Substitutions in an antibody Fv against TonB

An arginine on a strand of the energy transducer TonB from Desulfovibrio sp. marked the centre of this site, with acidic side chains, valines and a glutamine around it.

The target sequence, possibly a single domain: MEAPDTTVGGGGLNDVYMGQVMLAVRPNWSFTSATRLNLVCVVRVKVNLQGEVEKVDVTQSSGNAQYDSSAANAIWRTSRAGAFPPPPSEQYTELDLVFTLNELMGR

The starting heavy and light chains: VH: QVQLVQSGAEVKKPGSSVKVSCKASGGTFSKYGISWVRQAPGQGLEWMGGISPKLGLTNYAQKFQGRVTITADESTSTAYMELSSLRSEDTAVYYCARLRRITFYDAMAVWGQGTTVTVSS VL: QSVLTQPPSVSEAPRQRVTISCSGSSSNIGNSEVNWYQQLPGKAPKLLIYYDDRRASGVSDRFSGSKSGTSASLAISGLQSEDEADYYCAALDHSLNAAVFGGGTQLTVL

This is the structural model for those sequences.
Amino acid sequence: MEAPDTTVGGGGLNDVYMGQVMLAVRPNWSFTSATRLNLVCVVRVKVNLQGEVEKVDVTQSSGNAQYDSSAANAIWRTSRAGAFPPPPSEQYTELDLVFTLNELMGR
Amino acid sequence: QVQLVQSGAEVKKPGSSVKVSCKASGGTFSKYGISWVRQAPGQGLEWMGGISPKLGLTNYAQKFQGRVTITADESTSTAYMELSSLRSEDTAVYYCARLRRITFYDAMAVWGQGTTVTVSS
Amino acid sequence: QSVLTQPPSVSEAPRQRVTISCSGSSSNIGNSEVNWYQQLPGKAPKLLIYYDDRRASGVSDRFSGSKSGTSASLAISGLQSEDEADYYCAALDHSLNAAVFGGGTQLTVL
């Protein structure tokens, strides 16, 4: 069995739904830091077909706990606001969201 | 079907290095995580580290930090694992595995055939 | 000493059912998905179960996975001689920031 590419972020997204997810989550993300490091974490999200987030798990830590928490919190805020896009099918109910600091800061 | 084909067996002296290759045939390589797992004779599986080629991320098990380097070449669909400062305890079969997704912490869905590395003087 | 604890061996008669346990902690099984692998003698491992209880493609429905708290279990029903193998559980460990395996369980079908 081969799972579809359900990765959001990280510079290689070609899927309409994955693009909608990042557009919905990005405004709810915030992180204050003087670091010059390009922190990267990957967060696994389980979401039901109604767009309700059920689980958020940081599967690849950036090495910075505050950064990792900022990513997880952005996803939860998006869900609580009712803004997380409903998945188009069961294959999109398990997502990997990539939070790349330089990309998110526009640098 | 995607298959992972690894380089052949190697016999190495203590203190040297080994570089094992893992070539994906069929399908896209870079959007999946790749992990390296070894198995000493008569022993269990041991995760060494992994790479997310598209993200440019690597991580190594603490035991191997400083001795292992995992890289990938998207143009040839090949991942590499180099282990330096070899000891007799590094005698093992080394496997590469392609994960279900972009991270290197997911289920290892496709495995290479294994590469036997023997370290002896 | 593996981070995840499995019994070293189990055995059971043909056509019967066996379970293989995998015990961990909140840093691994309690907060991440459990995967199970079968390794036939002389062969590379093969994915059986992922995401706690989902069967990989082509895997018989005689294999099932479950998880409760910090422990996971692999069940094999209708045992056949072809099931004789080593079985490994695996999970992400958040404290180690690494994948971890159980020590493996050798299944014998008597």

Numbering runs sequentially along each chain. All structures and effects described here came from computational prediction, and none was measured. Each candidate was compared with the working design, the best one up to that point.

Light-chain E33→R was predicted to diminish binding. This CDR-L1 glutamate had formed a salt bridge with target R44, the central arginine, while lying near target D57. The candidate could not be placed reliably, but a positive charge facing R44 was a plausible cause.

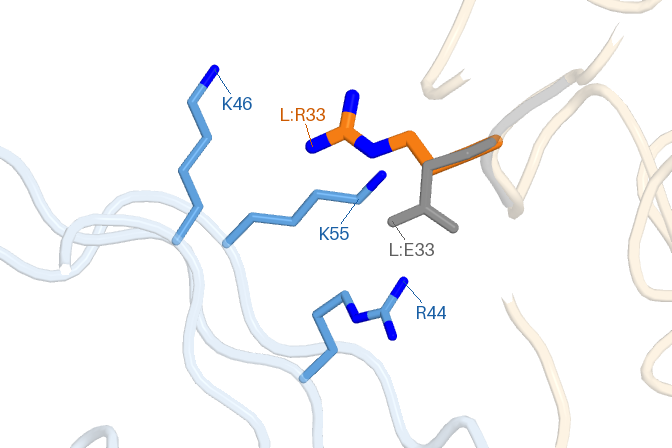
Light-chain E33→R overlaid on the earlier pose near target R44, K46 and K55, with the old side chain gray, the new one orange and target residues blue. Only one of the repeated predictions is pictured each time, with dashes for its possible hydrogen bonds; the text counts only contacts that most of the models share.

With heavy-chain L55→V and I102→N, predicted affinity decreased. L55 in CDR-H2 had rested against target V98, and I102 in CDR-H3 against target T7. Shortening one and making the other polar may have cost hydrophobic contact, though the uncertain model could not separate their effects.

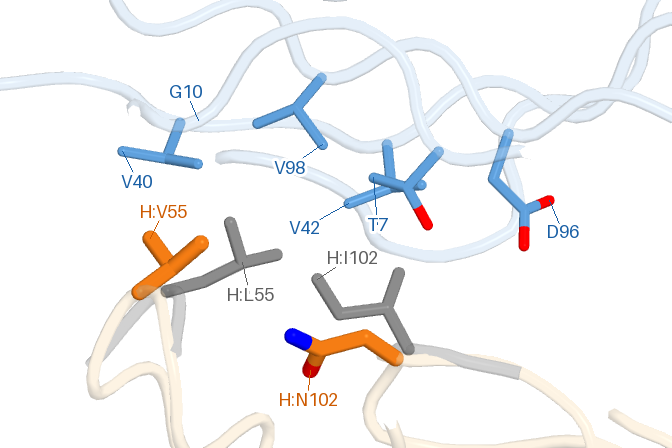
Heavy-chain L55→V and I102→N overlaid on the earlier pose near target T7, V40, V42 and V98.

Light-chain L92→E was expected to reduce affinity. The CDR-L3 leucine had lain against target T59, where a carboxylate might have lost water without finding a partner. No dependable structure emerged to check this.

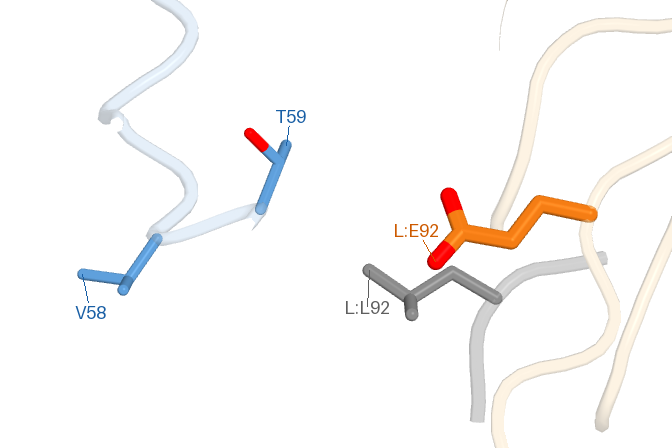
Light-chain L92→E beside target V58 and T59.

Heavy-chain K31→R and F104→T together were predicted to boost binding greatly, and this candidate became the working design. In CDR-H1, K31 had contacted target D5, whereas R31 only grazed target T7. In CDR-H3, T104 kept the phenylalanine's packing and backbone hydrogen bond with target Q60 and added a side-chain hydrogen bond to it.

The pose also moved, bringing heavy-chain L57 against Q60 and heavy-chain T103 against target T59. Heavy-chain S52 let go of Q60, and heavy-chain R100 left target E94 and R44. The gain could not be assigned to either substitution alone.

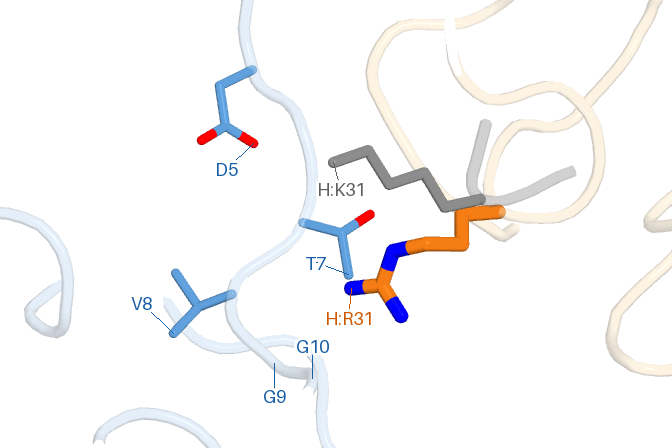
Heavy-chain K31→R near target D5 and T7.

The modelled interface deteriorated sharply with heavy-chain T104→Y and D106→T. The tyrosine still touched target Q60 but made no hydrogen bond to it, and the neutral threonine gave up the aspartate's salt bridge with target R44. Either loss, or the accompanying change of pose, could have contributed.

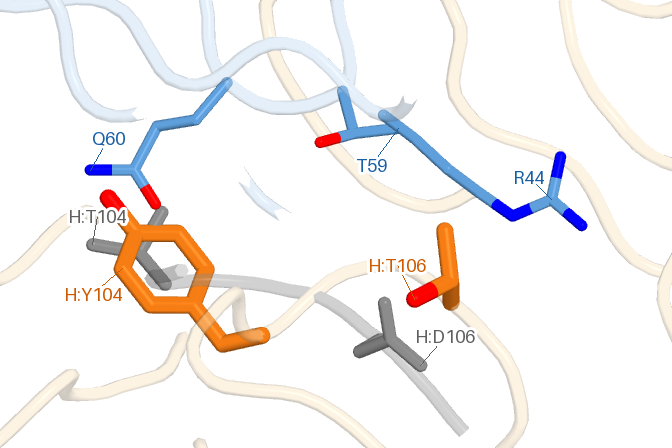
Heavy-chain T104→Y and D106→T near target R44, T59 and Q60.

Light-chain E33→D was expected to enhance affinity and was carried forward. By then the glutamate formed salt bridges with target R44 and K55, and so did the aspartate. The contacts alone did not explain the gain, although a shorter side chain may give up less freedom in holding the same charges.

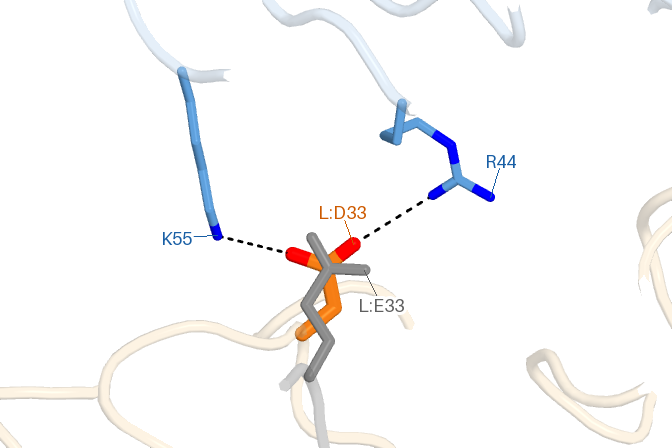
Light-chain E33→D with target R44 and K55.

Light-chain R54→K left predicted affinity essentially unchanged and was not adopted. Both side chains reached from CDR-L2 to form a salt bridge with target E94, suggesting that either positive group could serve.

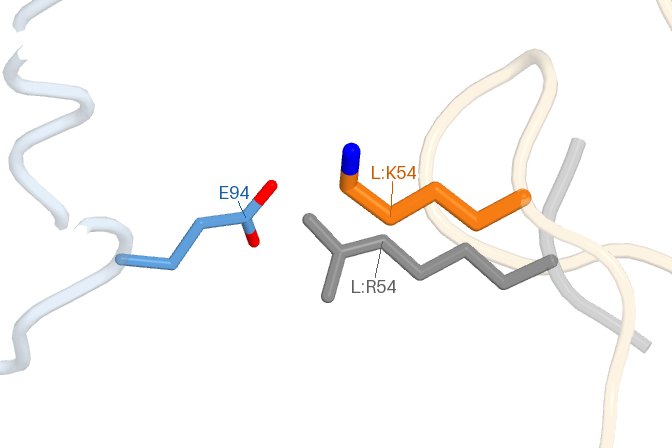
Light-chain R54→K beside target E94.

The candidate with heavy-chain T104→V was predicted to bind far more weakly. Valine has nearly the shape of threonine, with a methyl in place of the hydroxyl. It kept the packing and backbone hydrogen bond with target Q60 but lost the side-chain hydrogen bond, while heavy-chain T103 slipped away from target T59. Because phenylalanine, tyrosine and valine all lacked that bond, the comparison pointed to a well-placed hydroxyl as the valuable feature.

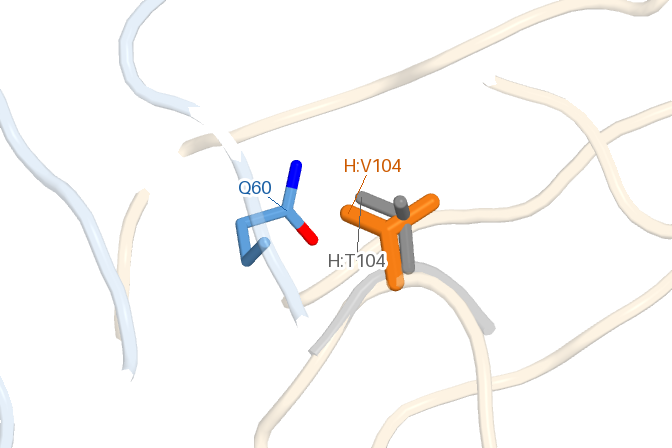
Heavy-chain T104→V beside target Q60.

Heavy-chain R31→G with light-chain S57→N was predicted to diminish binding. In the working design, R31 had by then acquired a salt bridge with target D5, which glycine could not make. The asparagine gained contact with target M1, where the serine had no lasting partner, and the pose shifted. The lost charge pair was a possible cause, but it was not tested alone.

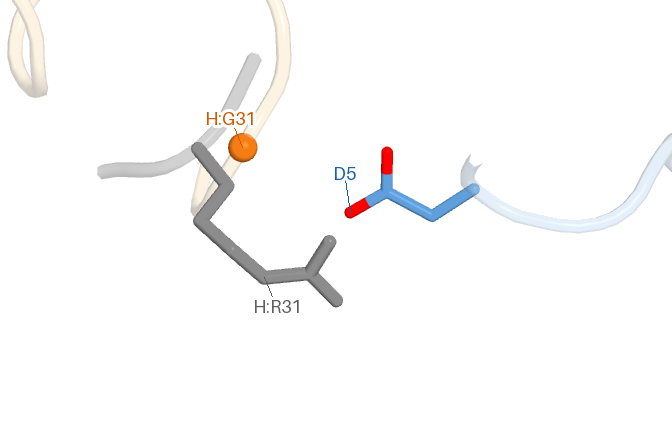
Heavy-chain R31→G near target D5.

Predicted affinity decreased with heavy-chain R101→F. This CDR-H3 arginine had a hydrogen bond to target T6 and a salt bridge with target D96, despite lying against the like-charged target R44. Phenylalanine retained only packing against D96, and the pose moved, weakening the packing elsewhere at target V40 and T59. The polar bonds apparently outweighed any repulsion from R44.

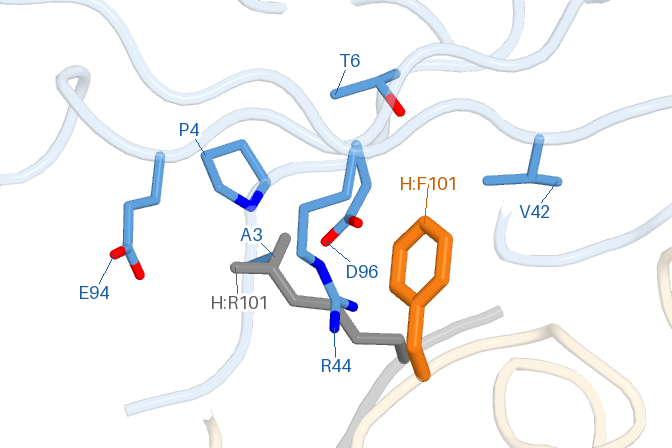
Heavy-chain R101→F among target T6, R44, E94 and D96.

The modelled interface improved with light-chain H94→K, which joined the working design. The CDR-L3 histidine had made a hydrogen bond to target D57, and the lysine formed a salt bridge there instead. Histidine is mostly neutral at physiological pH, so a full positive charge probably suited the aspartate better. The gain came even though heavy-chain D106 lost its salt bridge with target R44.

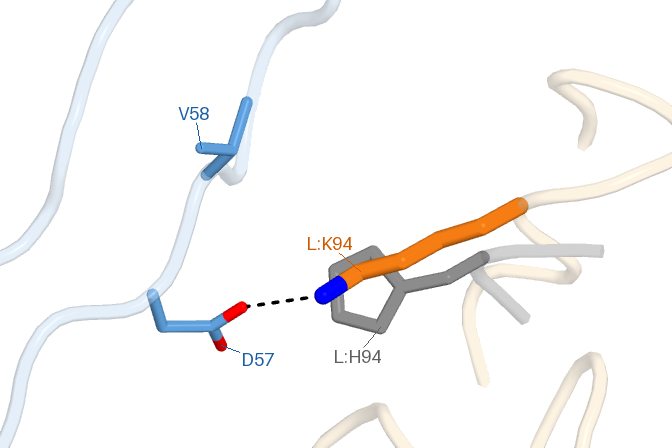
Light-chain H94→K beside target D57 and V58.

Light-chain R54→K, tried in this new background, made no appreciable difference to predicted binding and was set aside. The arginine had paired with target E94 but sat near the positive target R44 and K46. Lysine avoided those neighbours and only brushed E94, while heavy-chain D106 regained R44. These gains and losses may have cancelled.

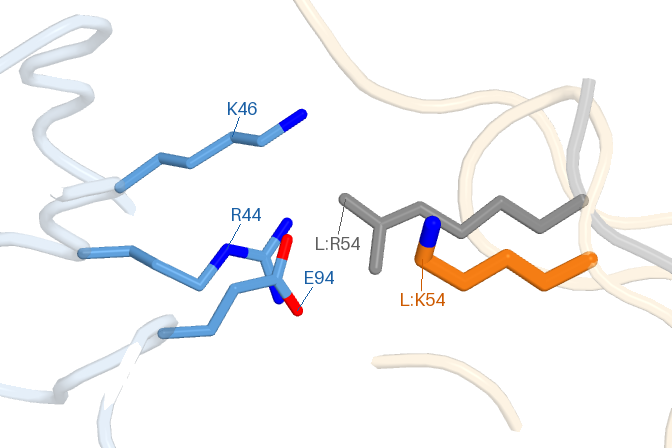
Light-chain R54→K near target R44, K46 and E94.

Heavy-chain K54→V with light-chain A99→G left the modelled interface about as good as before, and neither was kept. The CDR-H2 lysine had only skimmed target G10 and G11, and valine made no lasting contact. Light-chain position 99 in CDR-L3 had no stable target partner with either residue.

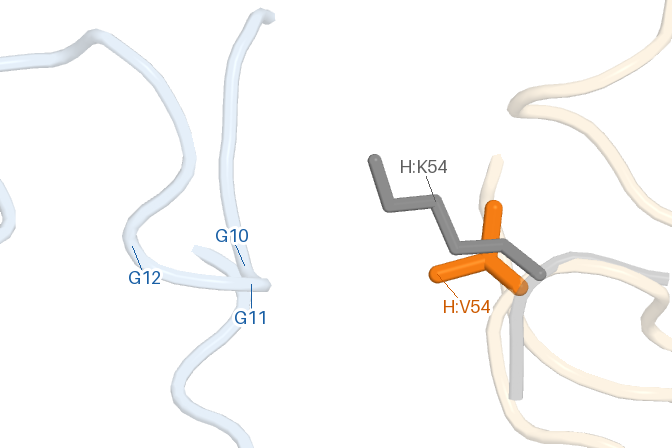
Heavy-chain K54→V near target G10, G11 and G12.

Heavy-chain K54→V on its own was expected to reduce affinity. The faint contact with target G10 and G11 again disappeared, while heavy-chain L55 gained packing against target V42. These small changes explained neither the decline nor its absence when light-chain A99→G was present.

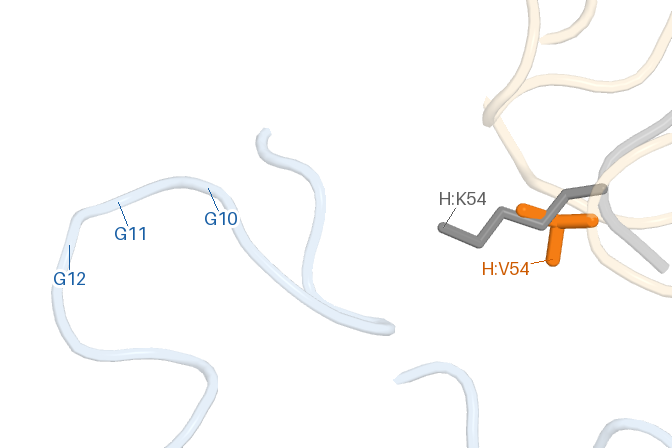
Heavy-chain K54→V as a single substitution near target G10, G11 and G12.

Predicted affinity held steady with heavy-chain L99→Q, and the working design stayed as it was. Neither side chain at this CDR-H3 position engaged the target consistently, which probably explained the tolerance. Heavy-chain D106 paired with target R44 again, without evident benefit.

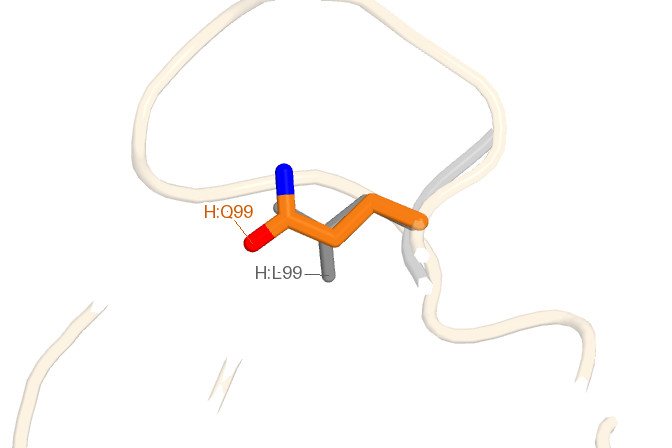
Heavy-chain L99→Q, with no target residue close enough to be drawn.

The candidate carrying light-chain L92→I was predicted to bind more weakly. Both isomers made only marginal contact with target T59, so the local contacts offered little explanation. Branching nearer the backbone may have disturbed the loop, and farther away heavy-chain R31 lost its packing against target D5.

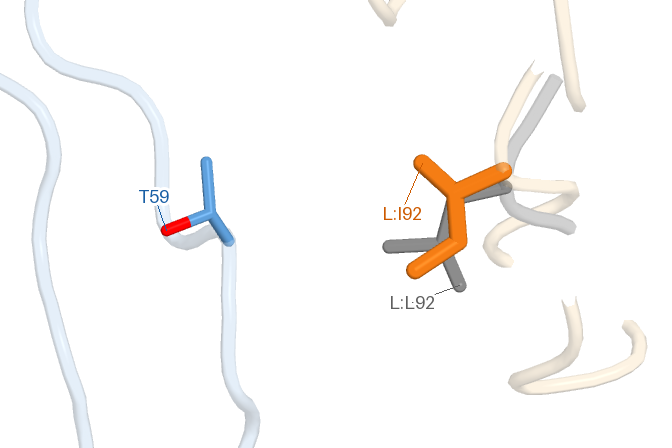
Light-chain L92→I beside target T59.

Heavy-chain R31→V with light-chain R54→Q was predicted to diminish binding severely. The arginines had formed salt bridges with target D5 and E94, respectively, which neutral replacements could not preserve. The candidate had no trustworthy placement, so the role of charge remained an inference, and neither substitution could be singled out.

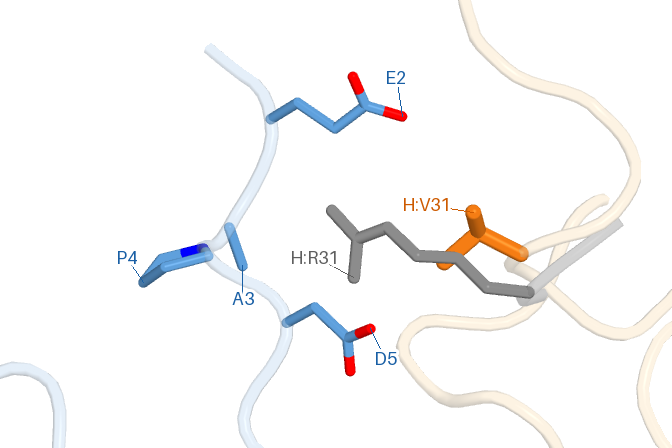
Heavy-chain R31→V overlaid on the earlier pose near target E2, A3, P4 and D5.

The best design overall carried heavy-chain K31→R and F104→T with light-chain E33→D and H94→K. Its interface was modelled with confidence, and it was predicted to bind far more tightly than the starting antibody.

Its sequences were: VH: QVQLVQSGAEVKKPGSSVKVSCKASGGTFSRYGISWVRQAPGQGLEWMGGISPKLGLTNYAQKFQGRVTITADESTSTAYMELSSLRSEDTAVYYCARLRRITTYDAMAVWGQGTTVTVSS VL: QSVLTQPPSVSEAPRQRVTISCSGSSSNIGNSDVNWYQQLPGKAPKLLIYYDDRRASGVSDRFSGSKSGTSASLAISGLQSEDEADYYCAALDKSLNAAVFGGGTQLTVL

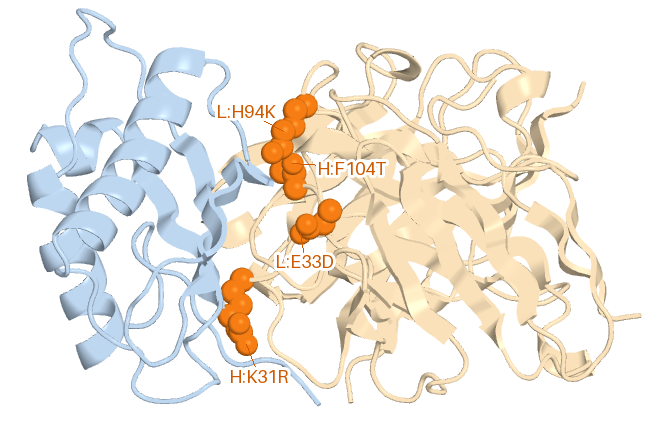
The whole final complex, with the target pale blue, the binder pale orange and the side chains that differ from the start as orange spheres.

Against this target, the predictions favored a small hydrogen-bonding side chain facing target Q60, with threonine at heavy-chain 104 giving the clearest example. Around it, heavy-chain L55, L57 and T103 covered target V40, V42, T59 and V98. They also favored matching each charged patch: aspartate at light-chain 33 for target R44 and K55, lysine at light-chain 94 for target D57, and arginine at heavy-chain 101 for target T6, E94 and D96. Heavy-chain R31 and R98 met target D5 and E2, while either arginine or lysine served at light-chain 54 near target E94.

The predictions argued against a positive charge at light-chain 33, nonpolar or bulky aromatic side chains at heavy-chain 104, and removing the positive charges that faced the target's acids. Leucine was preferred to both glutamate and isoleucine at light-chain 92, a reminder that even a position with little direct contact could matter.